Designing a minibinder against a Mesorhizobium SnoaL-like protein

The target is a SnoaL-like domain-containing protein from Mesorhizobium: MTHELVIDIAANDLSRQTAEIMRRFNDVFQRHDPTALAELVAEDCVIENTVPAPDGARHAGKAACVALWSAIATQPGTRFDIEETFVAGDRATIRWRYFMADGNSLRGVNLMRVAGGRIVEAMGYVKG

The starting design is a 63-residue minibinder: VSEERFYAVRKDGGEVIPDDDGRVSFRWEDPDYVVMVARDEREALENARAAVAFLRALRERAQ

In silico complex, binder last:
């Protein structure tokens, strides 16, 4: 009992940090404003994106990751609904629906990992 | 020293426009462009091509 409480408190503190990073990350897309990405993304960040099959496109390094997310966040006429952000320690899952300018939408999930207060990994999946 | 800045890059690759004050996202609401961060025009164009390929693949997935 007491051992698990100590672990939960340490996990909760790290989880609070991760949750704040995720809030700021989600806000980039909610506000269509990519300026925070440079601060949120680690130098060694890797994205394994939702498409194309089978593995998704890989974007490695801060410059590539920030560029991709900036392009997505600033596409006119698009919108994300964030359905849920679940955080445990240094990991998060973000469930979302993405509305395209033509009215179509996709539902997906990002598996996120942080380290040193910055995003180091994002693995994207969409419903088939 | 990193001199990262925002660029607006035409999706067909024909134009690369730097934004010195980081406000490109507020000026470029043209669907023919993508906005990215890069250290120079060559990197901006490379990043734009990757983003365009992704956006096209994602649209095809949505049918």
């Amino acid at each position: 009992m007491t051992h698990e409480l100590v672990i939960d408190i340490a996990a909760n503190d790290l989880s609070r940090q991760t949750a704040e990073i995720m809030r700021r990350f989600n806000d980039v897309f909610q506000r269509h404003d990519p300026t925070a990405l440079a601060e949120l993304v680690a130098e060694d960040c890797v994205i394994e994106n939702t498409v194309p099959a089978p593995d998704g496109a890989r974007h490695a390094g801060k410059a590539a990751c920030v560029a991709l997310w900036s392009a997505i966040a600033t596409q006119p006429g698009t919108r994300f609904d964030i359905e849920e952000t679940f955080v445990a320690g240094d990991r998060a899952t973000i469930r979302w629906r993405y509305f395209m300018a033509d009215g179509n939408s996709l539902r997906g999930v990002n598996l996120m990992r942080v380290a040193g207060g910055r995003i180091v990994e994002a693995m994207g999946y969409v419903k088939g | 020293v990193s001199e990262e800045r925002f660029y607006a890059v035409r999706k067909d690759g024909g134009e690369v426009i730097p934004d010195d004050d980081g406000r490109v996202s507020f000026r470029w609401e043209d669907p023919d462009y993508v906005v990215m961060v890069a250290r120079d025009e060559r990197e901006a164009l490379e990043n734009a091509r990757a983003a365009v390929a992704f956006l096209r693949a994602l649209r095809e997935r949505a049918q």

All structures and binding outcomes here are computed, not measured. The binder's second helix lays F54, A57, L58 and A62 across a largely hydrophobic target surface that includes V51, L68, I72, Y98, M100 and L106. Its third strand runs along the target helix bearing V66, A67 and A71, while F6, on its first strand, rests on target P34 and T35. Each variant is made from, and compared with, the best design so far, called the parent sequence.

Is A51K+F54L predicted to bind less or more avidly than the parent sequence? In the binder's second helix, A51 grazes target L68 and A71, and F54 lies against target N49, V51, L68 and I72.

Result: Far less avidly, with no reliable bound pose. Lysine may be too long and too charged for this hydrophobic spot, though the pair alone cannot settle which mutation is responsible.

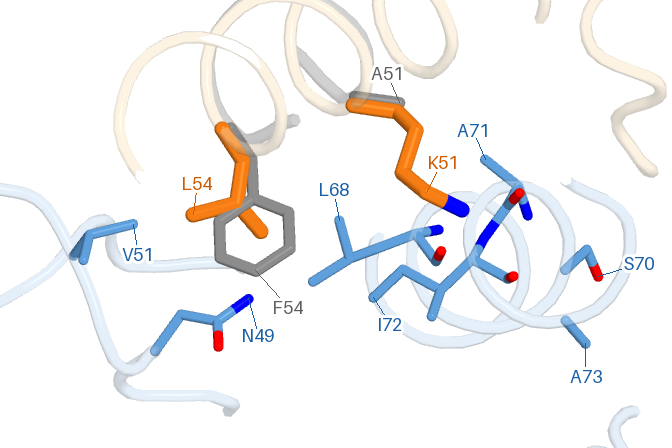
A51K+F54L near target V51, L68, A71 and I72, with old side chains gray, new ones orange and target residues blue. Dashes in these pictures mark polar contacts in a single prediction; the description keeps to bonds found in a majority of the models.

Where does A62E belong: stronger binder, weaker binder or no change? A62, at the end of the binder's second helix, rests on target M100 and L106.

Result: A much weaker binder, by prediction, and one that cannot be placed with confidence. A carboxylate is probably a poor partner for these nonpolar side chains.

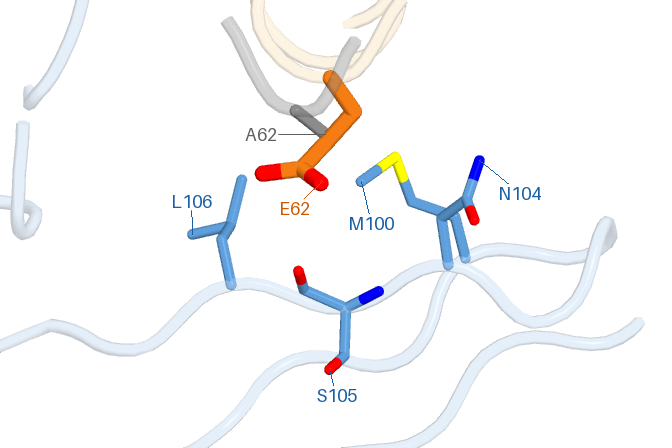
A62E beside target M100, N104 and L106.

What does F6W+N47K do to affinity? Binder F6 contacts target P34 and T35, and N47, in the binder's second helix, meets target A67.

Result: It sharply lowers predicted affinity and leaves the pose uncertain. Both replacements are larger, so either could crowd the interface.

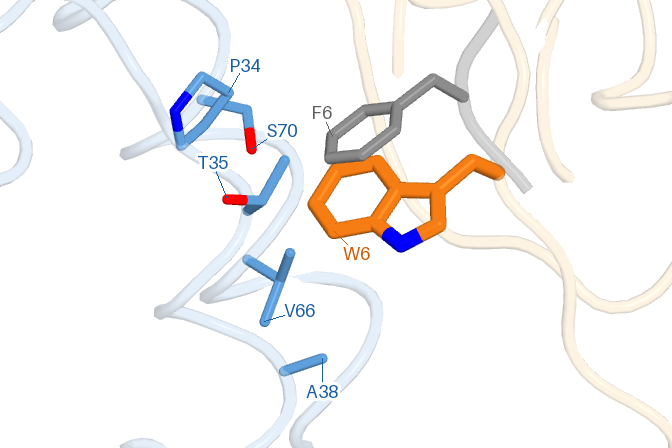
F6W with target P34, T35 and A38.

Is E29D an improvement over the parent sequence? E29, in the binder's first helix, only brushes target P76.

Result: No, it is a predicted step backward. Aspartate keeps the charge and the same faint touch on target P76, so the contacts do not explain the loss.

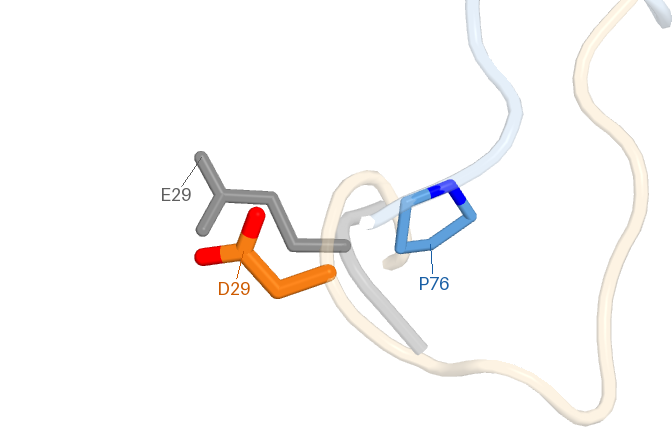
E29D next to target P76.

How, does F6Y+E43L change binding? Binder F6 sits on target P34 and T35, while E43, in the binder's second helix, skims target A63.

Result: It erodes modelled binding. The tyrosine keeps target P34 but loses T35, the leucine finds no lasting partner, and the backbone hydrogen bond between binder V35 and target A71 disappears. The strands may sit less snugly, through either mutation.

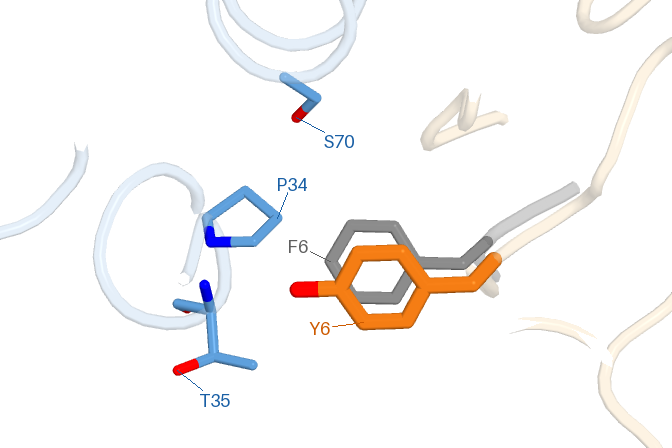
F6Y with target P34, T35 and S70.

Is A62L expected to bind less or more avidly than the parent sequence? It enlarges the binder alanine facing target M100 and L106 while keeping it nonpolar.

Result: Less avidly, and no dependable pose emerges. Since leucine and glutamate both do worse than alanine, space is probably limited here, with charge perhaps an added penalty.

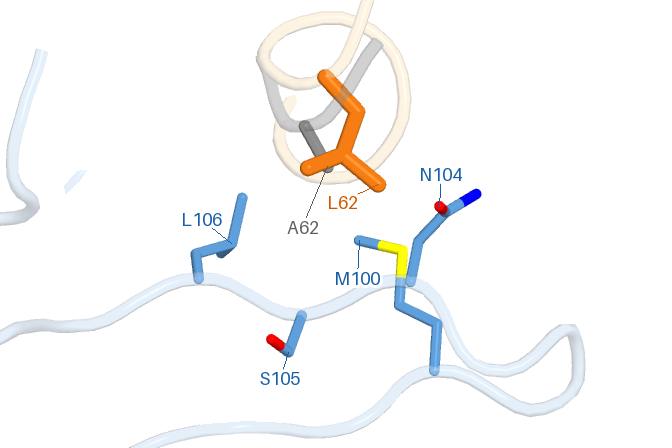
A62L beside target M100, N104 and L106.

Which bin fits M36A: stronger binder, weaker binder or no change? M36, on the binder's third strand, leans on target A67.

Result: No appreciable change is predicted, and the parent sequence stays. Alanine hardly reaches target A67, and binder V35 loses its backbone hydrogen bond with target A71. Neither that bond nor the methionine's packing appears essential.

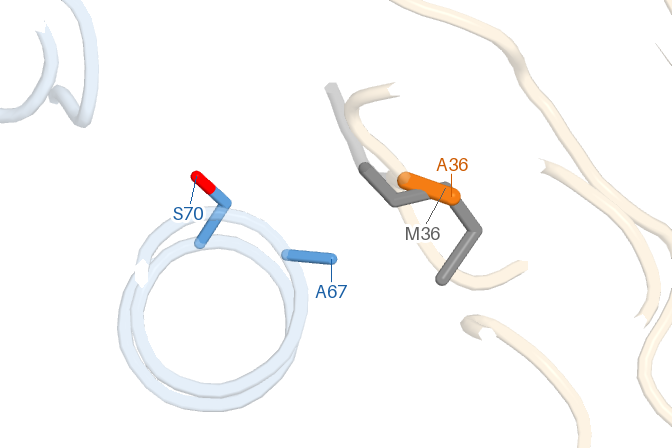
M36A near target A67 and S70.

What does F54L alone do to affinity? The binder's phenylalanine ring nestles among target N49, V51, L68 and I72.

Result: It lowers computed affinity. Leucine no longer reaches target V51. Binder L58 also loses target Y98 and M100, and binder V35 loses target T74, although binder R61 gains target L106. The larger ring probably helps seat the whole helix. The loss is milder than with A51K+F54L, suggesting that the lysine adds harm of its own.

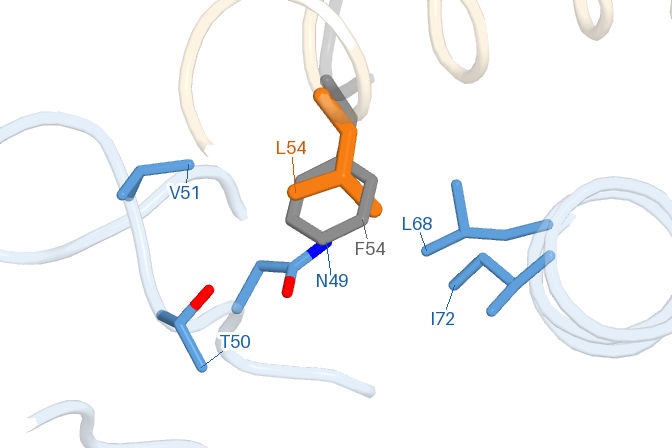
F54L among target N49, V51, L68 and I72.

Does V34Y+L55W improve on the parent sequence? V34, on the binder's third strand, contacts target A71, and L55, in its second helix, contacts target Q75.

Result: No, the prediction is a large step backward, without a trustworthy pose. Two bulky aromatics may overfill the space along the target helix, but their effects are not separated.

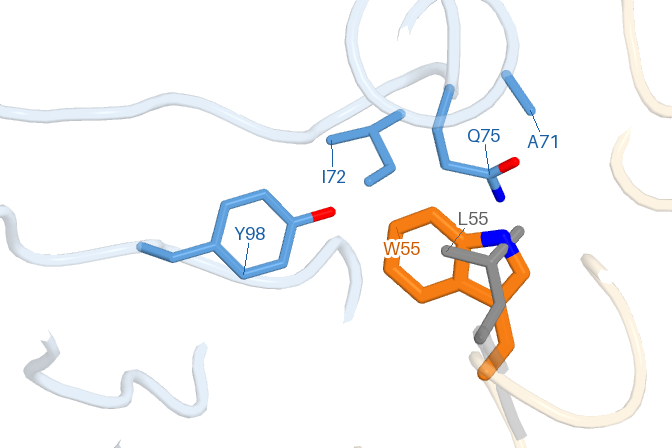
L55W with target A71, I72, Q75 and Y98.

Briefly, how does L58M change binding? L58, in the binder's second helix, fits against target V51, Y98, M100 and L106.

Result: It weakens predicted binding. Methionine keeps target V51 and L106 but trades Y98 and M100 for W96 and V126. Binder R61 shifts from target V51 to L106, and binder W28 picks up target P34. The flexible chain seems to fit this hollow less well than branched leucine, despite its new partners.

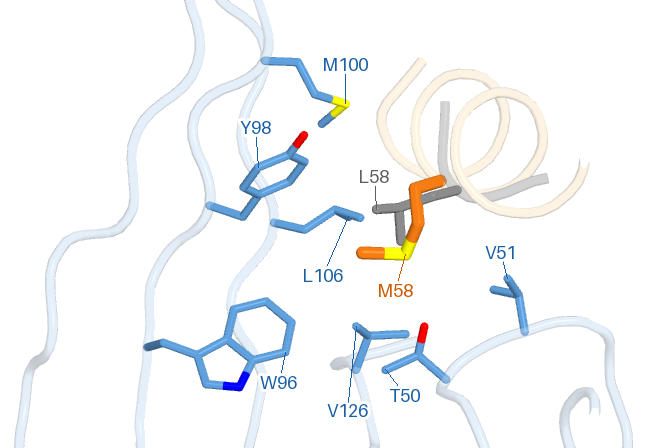
L58M among target V51, W96, Y98, M100, L106 and V126.

Does R59T bind less or more avidly than the parent sequence? R59, late in the binder's second helix, lies against target M100.

Result: Less avidly, as modelled, and its placement is uncertain. Arginine's long hydrocarbon stem may cover the methionine in a way threonine cannot, and threonine is also less suited to helices.

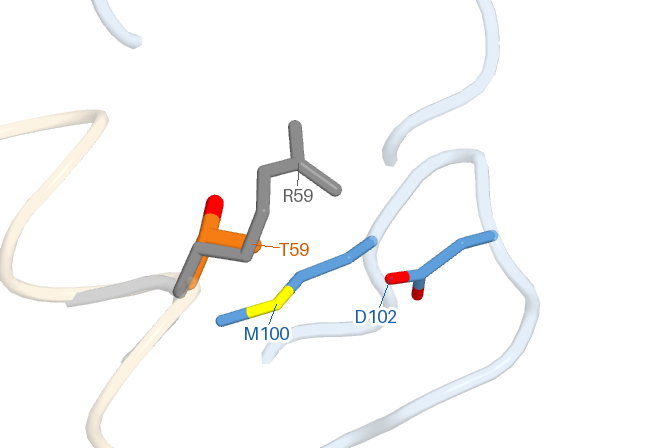
R59T near target M100 and D102.

How should L58F be sorted: stronger binder, weaker binder or no change? It puts a ring where the binder's leucine meets target V51, Y98, M100 and L106.

Result: A weaker binder is predicted, with no well-defined pose. With methionine also falling short, the site appears to select for leucine's shape as well as its hydrophobicity.

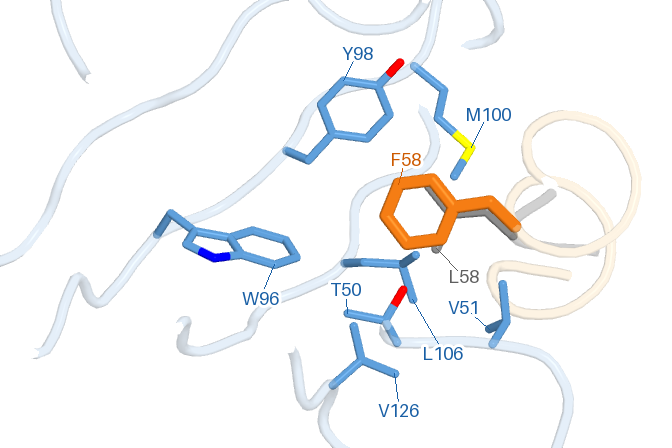
L58F among target V51, Y98, M100 and L106.

What does A50P do to affinity? A50, within the binder's second helix, makes only glancing contact with target H59.

Result: It greatly raises predicted affinity, and this variant becomes the parent sequence. Proline itself still only grazes target H59, but binder A51 now settles onto target L68, and binder R61 hydrogen-bonds to the backbone of target K127. Proline often disrupts helices, yet here it may bend or restrain this one so that other residues fit better.

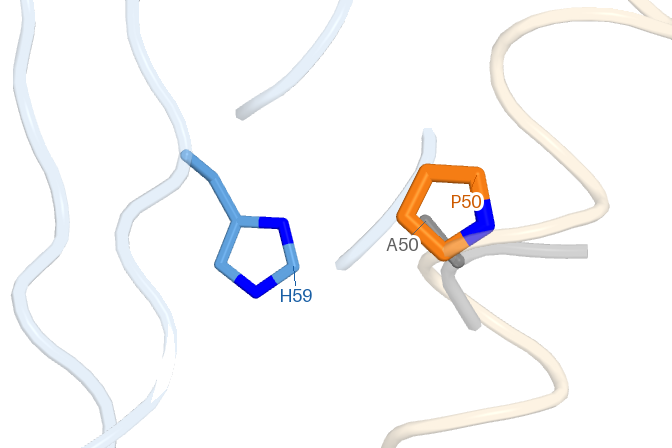
A50P next to target H59.

Is F6Y an improvement over the parent sequence, which now carries A50P? Binder F6 still rests on target P34 and T35.

Result: No, predicted binding takes a step backward. Tyrosine stays on target P34 and forms hydrogen bonds to T35, including its backbone. Those bonds may not repay the lost packing on that threonine and the cost of removing water from the hydroxyl.

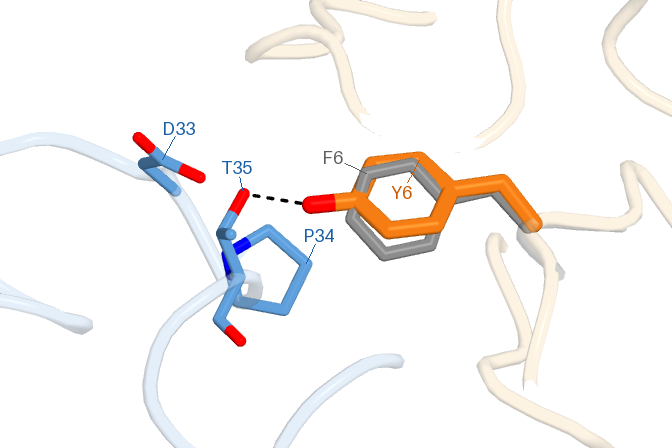
F6Y with target D33, P34 and T35.

How does E29D change binding with A50P present? E29, in the binder's first helix, remains just within reach of target P76.

Result: It boosts computed binding and joins the parent sequence. Aspartate touches target P76 just as lightly, so the contacts offer no explanation. The same mutation does worse in the starting design, so its effect may depend on the surrounding sequence or reflect variability in the prediction.

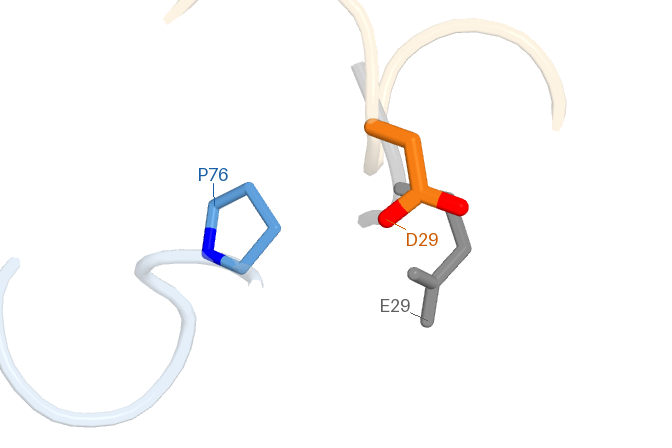
E29D beside target P76.

Would N47H+L55Q bind less or more avidly than the parent sequence? In the binder's second helix, N47 now contacts target A64 and A67, and L55 contacts target I72 and Q75.

Result: Far less avidly, by prediction, with no convincing pose. Histidine may crowd the target's alanines, or glutamine may remove useful hydrophobic cover from target I72; neither is tested alone.

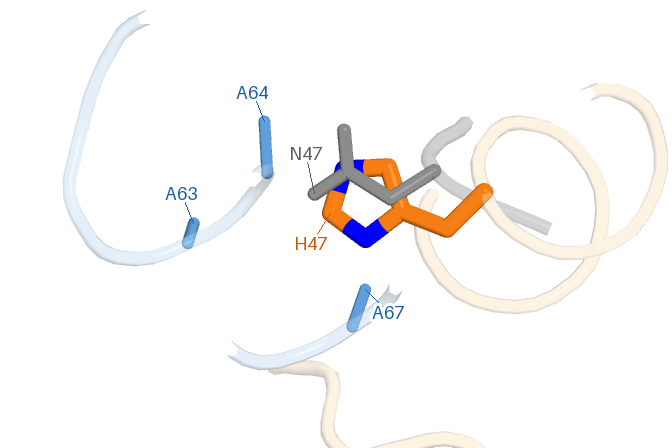
N47H near target A63, A64 and A67.

Where does V24A+W28R fall: stronger binder, weaker binder or no change? Both positions lie in the binder's first helix, where V24 has no consistent target contact and W28 leans on target T74 and hydrogen-bonds to its backbone.

Result: A stronger binder is predicted, and both mutations enter the parent sequence. Arginine still lies against target T74 but hydrogen-bonds to the backbone of target H32 instead, while the alanine has no regular partner. Bridging these parts of the target may help, though an indirect contribution from V24A cannot be excluded.

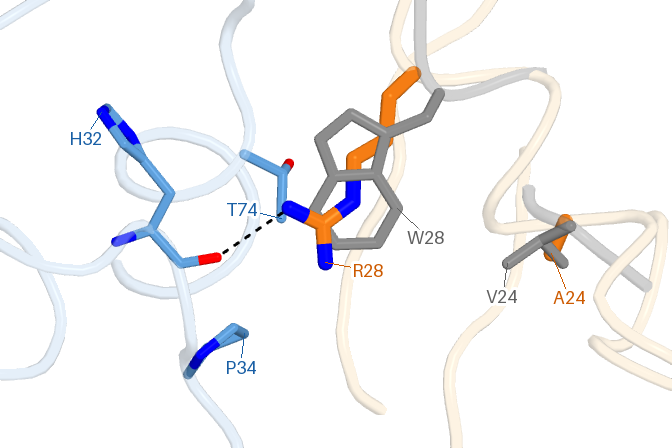
V24A+W28R with target H32, P34 and T74.

What does V35L+L55F do to affinity? V35, on the binder's third strand, contacts target T74 and hydrogen-bonds to it through its own backbone, while binder L55 covers target I72 and Q75.

Result: It lowers modelled affinity steeply. The new leucine still touches target T74 but loses the hydrogen bond, and phenylalanine adds target A71 to the existing contacts. Elsewhere, binder E4 loses target A38, binder F6 loses target T35, and binder V37 loses its backbone hydrogen bond to target S70. Extra bulk at either position may lever the strands away.

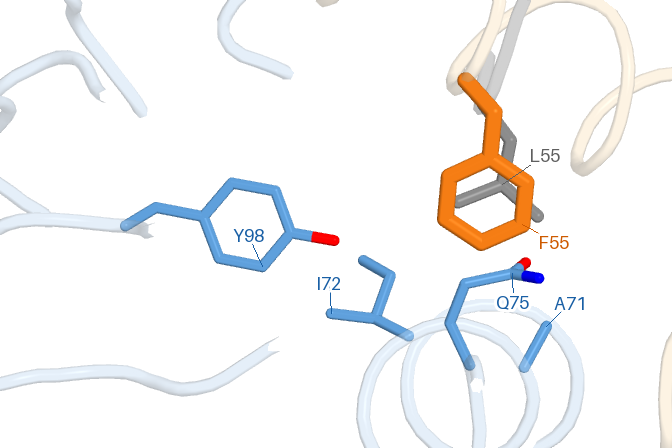
L55F with target A71, I72, Q75 and Y98.

Is V37A+F54Q an improvement over the parent sequence? V37, on the binder's third strand, contacts target P34, V66 and S70, with a backbone hydrogen bond to that serine. Binder F54 sits among target N49, V51, L68 and I72.

Result: No, it is a large predicted step backward. Alanine only skims target V66 and S70. Glutamine contacts target N49, H59 and L68 and hydrogen-bonds to N49 and the V51 backbone, but loses I72. Hydrogen bonds also appear from binder K11 and V35 to target Q75 and A71, respectively, while packing against target A38, A64 and T74 is reduced. The polar gains probably cannot replace the hydrophobic bulk removed at both sites.

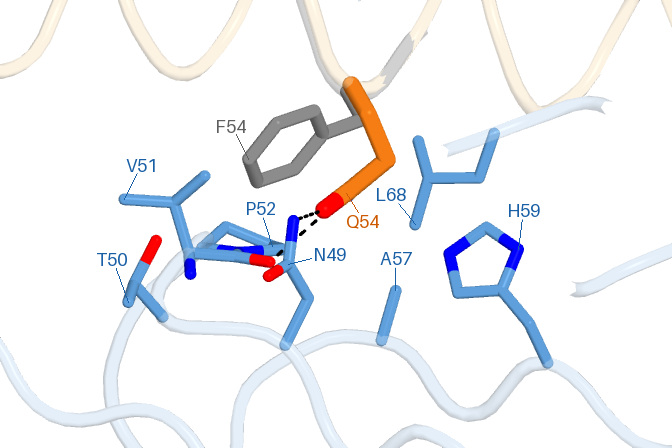
F54Q among target N49, V51, H59 and L68.

The best design overall is V24A+W28R+E29D+A50P, predicted to bind far better than the start and with a confidently modelled interface: VSEERFYAVRKDGGEVIPDDDGRASFRRDDPDYVVMVARDEREALENARPAVAFLRALRERAQ

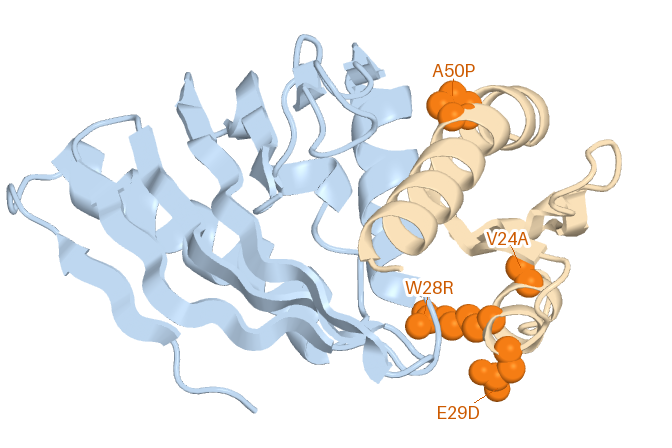
The final complex, with the target pale blue, the binder pale orange and side chains that differ from the start as orange spheres.

What does this target want from a binder? The predictions favor a closely fitted hydrophobic face on the second helix. That means phenylalanine at binder position 54 against target V51, L68 and I72, leucine at 58 against target V51, Y98, M100 and L106, and small alanines at 51 and 62. Arginine does better than threonine at 59. Proline at 50 gives the largest gain, apparently by helping binder A51 reach target L68 and binder R61 reach the backbone of target K127.

Beside that helix, the predictions favor phenylalanine over tyrosine at binder position 6, on target P34 and T35. The best design keeps valines at 34, 35 and 37, with strand backbone hydrogen bonds to target S70 and T74, while position 36 tolerates alanine. In the first helix, arginine at 28 is favored together with alanine at 24, and aspartate at 29 helps only in the design already carrying A50P.

The predictions argue against enlarging binder A62, reshaping L58 or shrinking F54. They also disfavor lysine at 51, bulkier residues at 34, 35 and 47, alanine at 37 and replacement of leucine at 55, though that evidence comes from paired mutations. Above all, they discourage giving up well-fitted nonpolar packing simply to gain hydrogen bonds.